The starting design is a 76-residue minibinder that lays strands alongside its target, a Streptomycetaceae protein containing a class A beta-lactamase catalytic domain. All structures and changes in binding described here are computed, not measured.

Target sequence: MAVLALTSTVSCQVTGKEAVAAEDSGKPPLASAFSRAVPSPSPSSPSAAPSPMDTGDTVVKALEALPDGSGSYTIAVEDLDGQDSVVYGADAGGYDTASIVKVDILAALLLQAQDRGTSLTAEHKRLASVMIRSSDNAAADALWQTIGGAQGLDAANERLGLTATVAGGSGHWGLTQTTATDQLVLLEAVFGGESLLTSRSRDYVQSLMTDVVAGQRWGISAAAGAESAVALKNGWLPRTATGLWDVNSIGRITYEGHTLLVAVLSDGQSSQQAGINLVEQVATTAVKALVNTP

Starting design: MKQDVTVTFSFRKDGRFGSARMEFEGFDESDPDALAAIRDEVRAFLERHGMDAFIPRATIVMPEHPKLLRRRRLPL

The predicted pose of the binder on its target:
């Protein structure tokens, strides 16, 4: 009765190569995934729940109070242990990843190793370590080639659900286009409990992102609590044609007992430092507003 | 408030991975049955097409403000 107004249309995109399955084709289907009993709804859940509209309004008001600057930004924030996230800003237009794509490259490499039933080689681990910890571009070039370049990244992203991310052409991995929404999906794959990445793969990516060199720990870390084990990857890129900067920061922080996934993307910034200042201000403002919504 | 929403989820079928989106008109988050109705439609879609929700979660995307999307995770 109450939901008579719900109507739906469906579009479906089947992507990627056929997965190499070790499974016996005669094995019983995973009927438990489709026959799992619908959990009984908790009868007490709705009575104390805060209004989701109030959370979004609070975040919007806080961010709109910030001064307008040059360029644009988008931010996604998710409470990893909750059910909700927000995305604010000009997300649909897309942003250059710059060096944050290195997390995506590593995720693709790990998916490919999982497909083969292998772990990363010692050399691939060495390259992944400097690529993430130090943002090493030569390591990124090597691993980009290893995953099959743009085609390999796009194939991984289709599987991961990064439906608005498009790998950079002509070997330019840093010009990969993405959204804060898609970076949140990637962060869910890395930090969440349910993922195409195995727990071993997730632990490995997380360990590298918590060990980023000191000079590159700016960004979303500004929103973190003092005791936070911040896991992050930053990206920055001057655009020669305009003299303006892309500045990005993504990762996981803790703040006042909340484990948060945060992705801030920006472009058109007047300098690298101006972009860093914006990213930190936006992350701090949105995180505080989300967590401290009355 | 009623709004049109997009629901996205990942699936596996016959060893191939994919993603799907469903568009729902008239979603009202204040209606306690609205989440259950979406969950039932997604589950029915998966069952009808022999799909495995290997990540048992959908995402409801709510375009509530010109500058803000809210997203709600929905366990399947």
């Amino acid at each position: 009765m109450a939901v008579l107004a719900l109507t739906s249309t469906v579009s479906c995109q089947v992507t990627g190569k056929e997965a190499v399955a070790a499974e016996d084709s005669g094995k019983p289907p995973l009927a438990s995934a489709f026959s799992r009993a619908v959990p009984s709804p908790s009868p007490s859940s709705p009575s104390a729940a805060p209004s989701p509209m109030d959370t979004g309004d609070t975040v919007v008001k806080a961010l709109e109070a910030l001064p307008d600057g040059s360029g644009s930004y988008t931010i996604a924030v998710e409470d990893l242990d909750g059910q909700d996230s927000v995305v604010y800003g000009a997300d649909a237009g897309g942003y250059d990843t710059a060096s944050i794509v290195k997390v995506d490259i590593l995720a693709a490499l790990l998916l490919q190793a999982q497909d083969r039933g292998t772990s990363l080689t010692a050399e691939h681990k060495r390259l992944a370590s400097v690529m993430i910890r130090s943002s090493d571009n030569a390591a990124a070039d090597a691993l980009w080639q290893t995953i099959g370049g743009a085609q390999g990244l796009d194939a991984a992203n289709e599987r991961l659900g990064l439906t608005a991310t498009v790998a950079g052409g002509s070997g330019h991995w840093g010009l990969t286009q993405t959204t804060a929404t898609d970076q949140l999906v990637l962060l869910e794959a890395v930090f969440g409990g349910e993922s195409l990445l195995t727990s071993r793969s997730r632990d490995y990516v997380q360990s590298l992102m918590t060990d980023v060199v000191a000079g590159q720990r700016w960004g979303i870390s500004a929103a973190a609590g003092a005791e936070s084990a911040v896991a992050l990857k930053n990206g920055w890129l001057p655009r020669t044609a305009t003299g303006l900067w892309d500045v990005n920061s993504i990762g996981r922080i803790t703040y006042e007992g909340h484990t948060l996934l945060v992705a801030v993307l920006s472009d058109g910034q007047s300098s690298q430092q101006a972009g860093i200042n914006l990213v930190e201000q936006v992350a701090t403002t949105a995180v505080k507003a989300l967590v401290n919504t009355p | 408030m009623k709004q049109d929403v997009t629901v996205t989820f990942s699936f596996r079928k016959d060893g191939r991975f994919g993603s799907a989106r469903m568009e729902f008109e008239g979603f009202d988050e204040s209606d306690p049955d609205a989440l259950a109705a979406i969950r039932d439609e997604v589950r029915a879609f998966l069952e009808r097409h022999g799909m495995d929700a290997f990540i048992p979660r959908a995402t409801i995307v709510m375009p509530e403000h010109p500058k803000l999307l809210r997203r709600r995770r929905l366990p399947l």

The binder's second strand pairs, backbone to backbone, with the target from T7 to T15. Its fourth strand runs along target S85 and V87, with binder L68 against the helix at target G56 and V60, and binder R70 and R73 forming salt bridges with target D84 and E78. A binder loop holding F54 and P56 meets target L196 and E194.

## Step 1: G18Y

Does G18Y weaken or strengthen binding to the target? It is predicted to weaken it. The glycine, in the second strand, only grazes target Q13, V14 and T15. The tyrosine rests on target L6 in a shifted pose, while binder F11 loses target C12 and V14, and binder R16 loses target E18. A bulky ring may not fit the original arrangement. The starting design remains the running best.

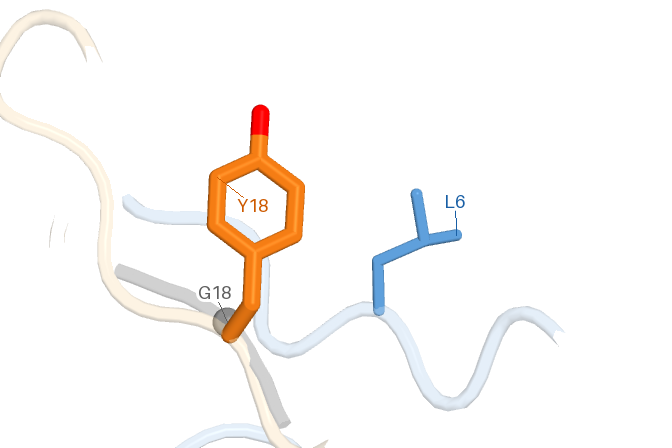
G18Y near target L6, with the old side chain in gray, the new one in orange and the target in blue. Throughout, dashed lines are the polar contacts of just the one model drawn; the discussion ignores those that don't recur across predictions.

## Step 2: R16W and F54W

What's the likely effect of R16W with F54W? Likely no real change. In the second strand, W16 keeps the arginine's contact with target V14 and trades target E18 for G16 and K17. In the loop, W54 lies against target L196 as the phenylalanine does. Elsewhere, binder K67 gains a salt bridge with target E64, and binder F11 loses target V14. The larger rings bring no net benefit, and neither is kept.

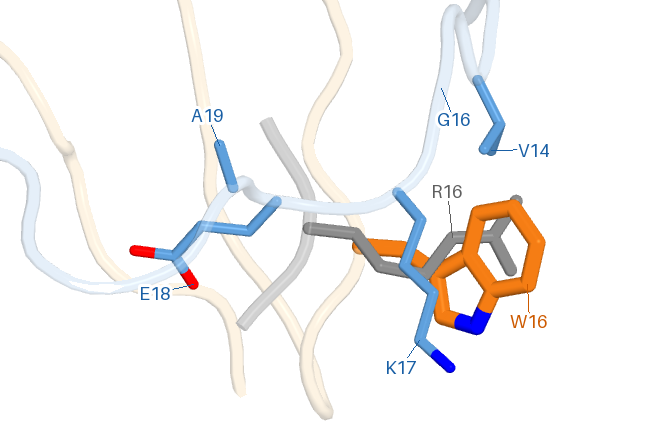
R16W with target V14, G16, K17, E18 and A19.

## Step 3: E25S

Does the E25S variant lose affinity for the target? No, it gains predicted affinity. Glutamate and serine both pair with the backbone of target T7 from the second strand, and both make a further hydrogen bond to it. Far from the mutation, binder R70 gains contact with target V86, but the local contacts do not explain the improvement. This variant becomes the running best.

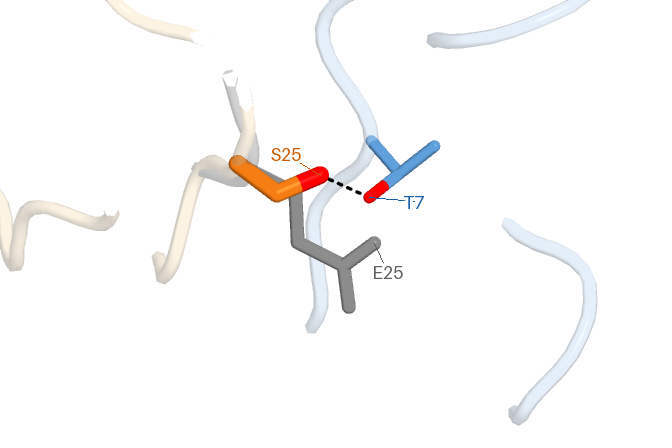
E25S beside target T7.

## Step 4: S19Y and F24S

Does the variant with S19Y and F24S bind the target less well than the running best? No, it is expected to bind better. Binder S19 pairs with the backbone of target Q13, whereas Y19 lies against target R159, L160 and G161 and hydrogen bonds to the R159 backbone. Further along the second strand, F24 touches target L6 and S8, while S24 has no lasting partner.

The pose moves: binder R21 stops pairing with target S11, binder I55 meets target E194 and S195, and binder R57 forms a salt bridge with E194. Tyrosine may suit this helix end because it offers both a broad ring and a hydroxyl, though this step cannot divide the credit. Both mutations are carried forward.

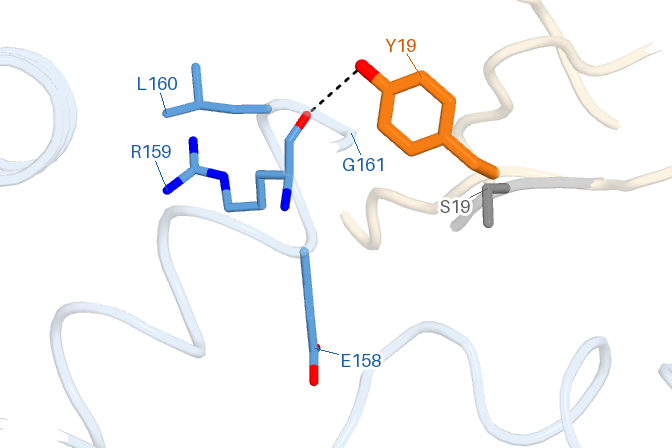
S19Y with target E158, R159, L160 and G161.

## Step 5: Y19T

Is binding lost with Y19T? Yes, predicted binding declines. The tyrosine's hold on target R159 to G161 gives way to a hydrogen bond from threonine to target T15. As the binder shifts, its F45 regains target C12 and its I55 leaves target E194. Threonine is probably too short to cover the same surface, so Y19 stays.

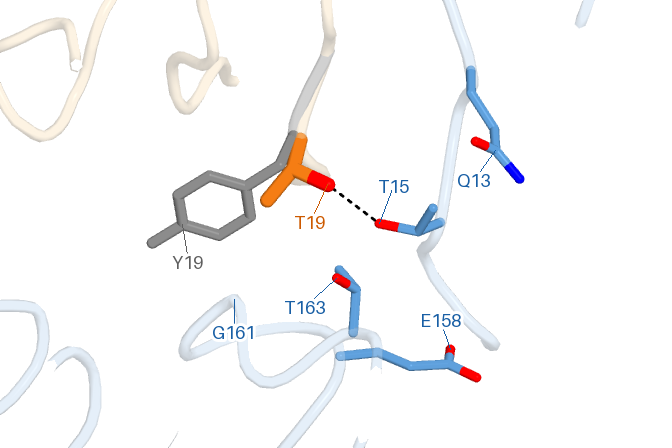
Y19T with target Q13, T15, E158, G161 and T163.

## Step 6: E64Y

Does binding survive E64Y intact? No, it is predicted to weaken sharply. Binder E64, in the third strand, only brushes target M53. The tyrosine variant cannot be placed reliably on the target, so there are no new contacts to explain the loss. A residue can evidently matter while making little contact, and the mutation is dropped.

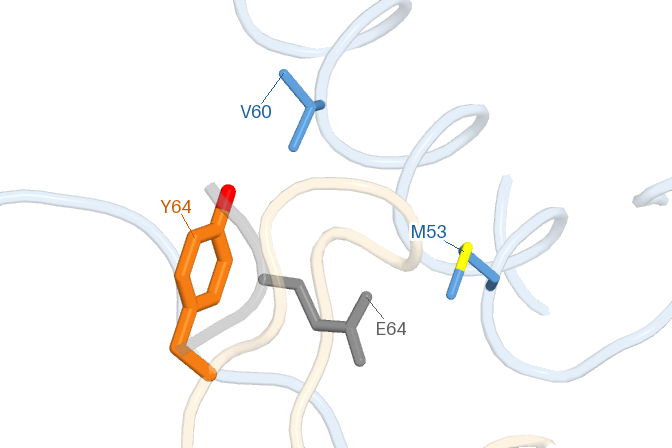
E64Y laid onto the earlier design's pose, near target M53 and V60.

## Step 7: F17D, F45Y and L69T

Do F17D, F45Y and L69T together weaken or strengthen binding? They strengthen it, by prediction. In the second strand, F17 only skims target L6, R159 and L196, while D17 sits against R159 and forms a salt bridge with it. Position 45, in the first helix, has no stable target contact before or after. In the fourth strand, T69 keeps the leucine's backbone pairing with target V87.

The pose shifts, costing binder Y19 its hydrogen bond to target R159, and binder H65 and L68 their respective contacts with target V60 and Y88. The new charge pair is a plausible source of the gain, but no variant isolates it. All three mutations join the running best.

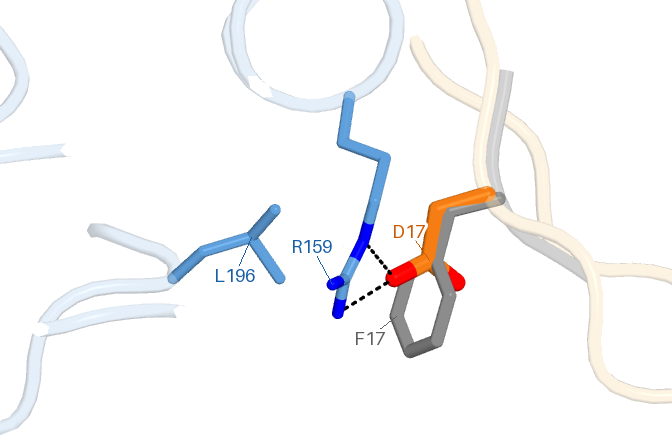
F17D with target R159 and L196.

## Step 8: E23M

What's the likely effect of E23M? Binding is predicted to stay about the same. Binder E23, in the second strand, makes only glancing contact with target K27, P28 and L30. In a shifted pose, methionine is just as loosely associated with target D24. It seems to find no hydrophobic pocket to fill, and it is not kept.

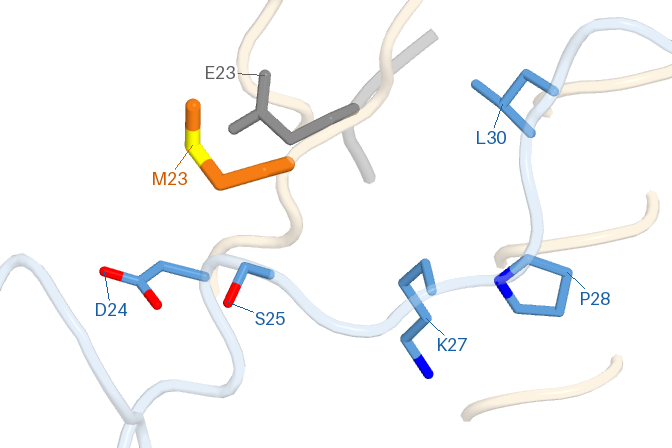
E23M with target D24, S25, K27, P28 and L30.

## Step 9: Y19T alongside D17

Does the Y19T variant lose affinity now that the binder carries D17? Yes, computed affinity is lost. Y19 rests on target L160 and G161, whereas threonine, in an altered pose, only grazes residues such as target E158, R159 and G161. The same result in two backgrounds suggests that the ring's packing matters, since here the tyrosine has no hydrogen bond to the target to lose. The running best keeps Y19.

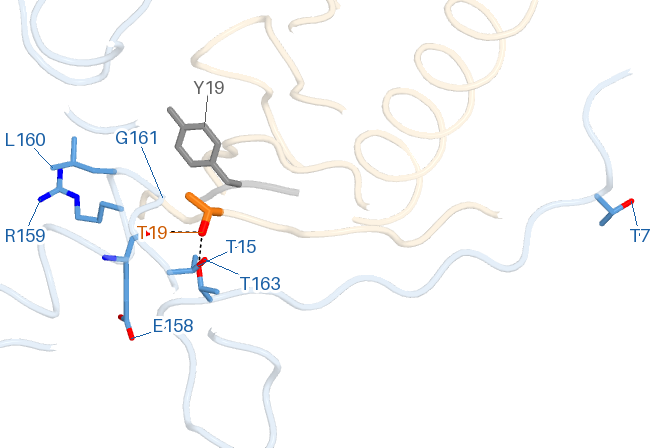
Y19T with target T7, T15, E158 to G161, and T163.

## Step 10: E23T

Does the E23T variant bind the target less well than the running best? No, it is modelled to bind about as well. The glutamate's faint contacts around target K27 become a faint contact between threonine and target A22. The pose moves, and binder Y19 regains contact with target R159. As with methionine, position 23 appears to contribute little, and E23 stays.

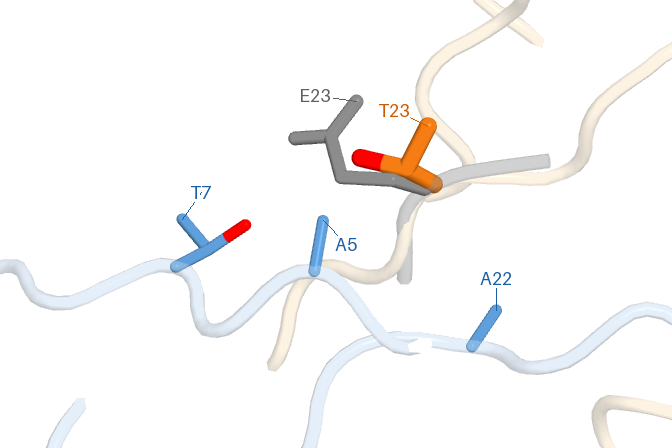
E23T with target A5, T7 and A22.

## Step 11: D17L and M51G

Is binding lost with D17L and M51G? Yes, predicted binding falls steeply. Binder L17 touches target L196 and makes a backbone hydrogen bond with target R159, but it cannot replace the aspartate's salt bridge. Loop position 51 has no persistent target contact as either residue. In the shifted pose, binder R71 gains a salt bridge with target E188, which does not make up the loss.

The missing charge pair may be responsible, or glycine may loosen the binder's loop; the two effects cannot be separated. Neither mutation is kept.

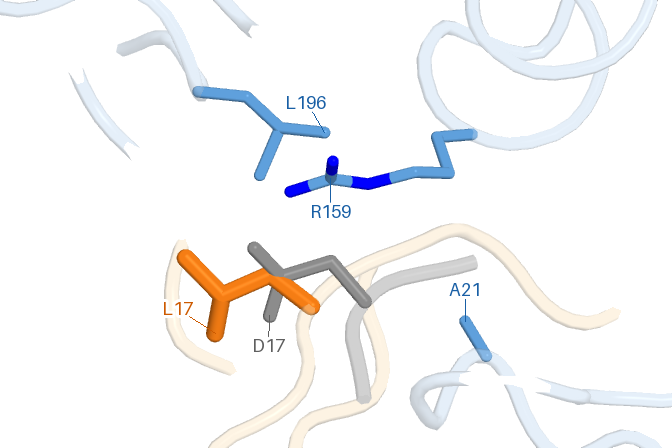
D17L with target A21, R159 and L196.

## Step 12: E23T, S24F and E64D

Does binding survive E23T, S24F and E64D intact? No, it is expected to weaken. All three original residues touch the target only lightly. Afterward, binder T23 pairs with the backbone of target T9, binder F24 leans on target L6, and binder D64 has no regular partner. Meanwhile, binder D17 loses its close packing against target R159, and binder Y19 exchanges target L160 for T163.

Renewed pairing with the target's N-terminal stretch may compete with the fit around R159, although shortening E64 could also hurt. E23T alone is neutral, which points toward the other two mutations or the combination. The running best is unchanged.

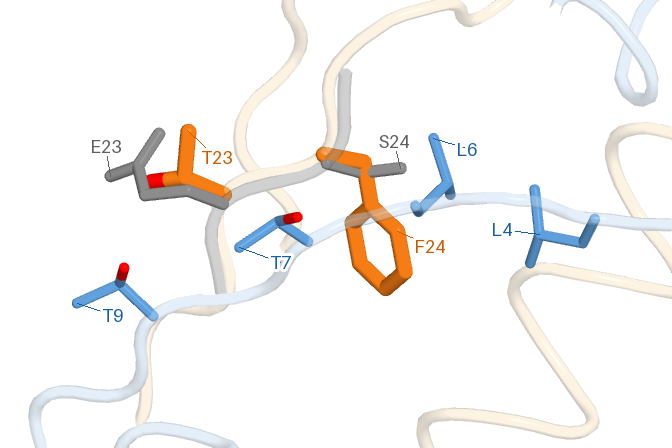
E23T and S24F with target L4, L6, T7 and T9.

## Step 13: R16K, A20S and A37L

Do R16K, A20S and A37L weaken or strengthen binding? Neither; predicted binding is steady. Binder R16 forms a salt bridge with target E158, while K16 touches target M1 in a changed pose. Position 20 holds no lasting contact either way, and in the first helix L37 loses the alanine's contact with target F34. These lost contacts appear dispensable, unless the mutations offset one another. None is carried forward.

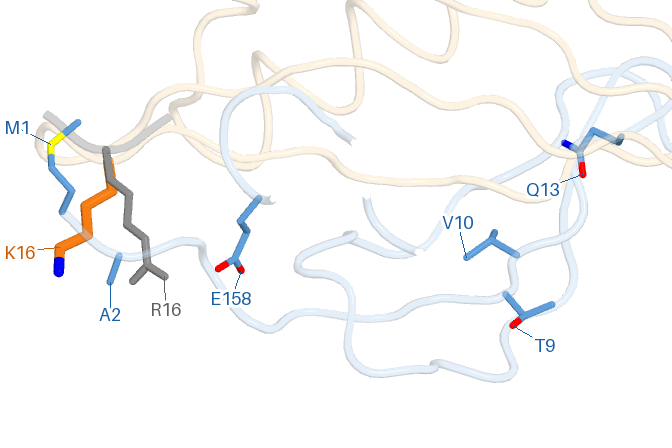
R16K with target M1, A2, T9, V10, Q13 and E158.

## Step 14: A37R

What's the likely effect of A37R? Likely no real change in computed binding. The alanine lies against target F34, while the long, charged arginine finds no stable partner as the pose shifts. Together with the leucine variant, this suggests that the contact at position 37 counts for little. A37 stays.

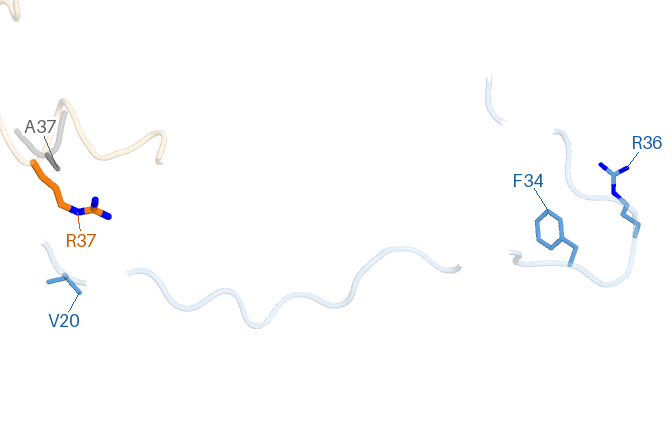
A37R with target V20, F34 and R36.

## What this target wants

The best design overall comes from step 7. It carries F17D, S19Y, F24S, E25S, F45Y and L69T, and it is predicted to bind far better than the start, with a confidently modelled interface.

Final design: MKQDVTVTFSFRKDGRDGYARMESSGFDESDPDALAAIRDEVRAYLERHGMDAFIPRATIVMPEHPKLTRRRRLPL

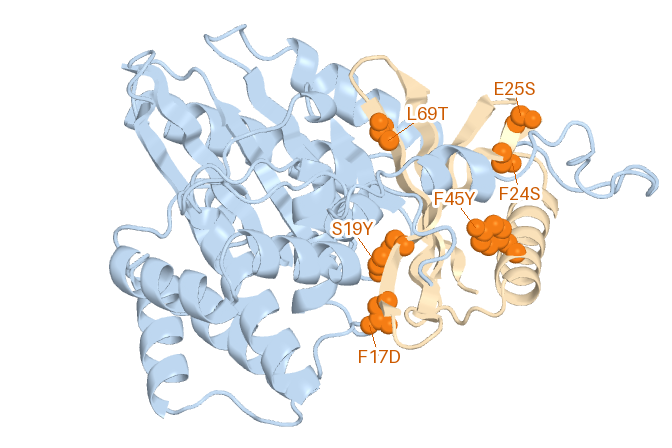
The final complex, with the target in pale blue, the binder in pale orange and the side chains that differ from the start as orange spheres.

The predictions favor a second strand that grips the helix end at target E158 to G161. The clearest preference is for tyrosine over threonine at binder position 19, covering target L160 and G161. An acidic residue at 17, facing target R159, also looks favorable, though it is only ever changed alongside other mutations. Serine is preferred to glutamate at 25, for unclear reasons.

The fourth strand provides another anchor. Binder T69, R71 and R73 pair with the target backbone, R72 and R73 supply positive charge for target D84 and E78, and hydrophobic L68 meets target G56 and V60. Binder F54, I55 and P56 give nonpolar cover to target E194 to L196, and binder R57 pairs with E194. Most of these positions are never varied, so their roles rest on the modelled structure.

Binder positions 23 and 37 tolerate the substitutions tried. The predictions disfavor tyrosine at 18 or 64, leucine at 17 combined with glycine at 51, and restoring F24 together with T23 and D64.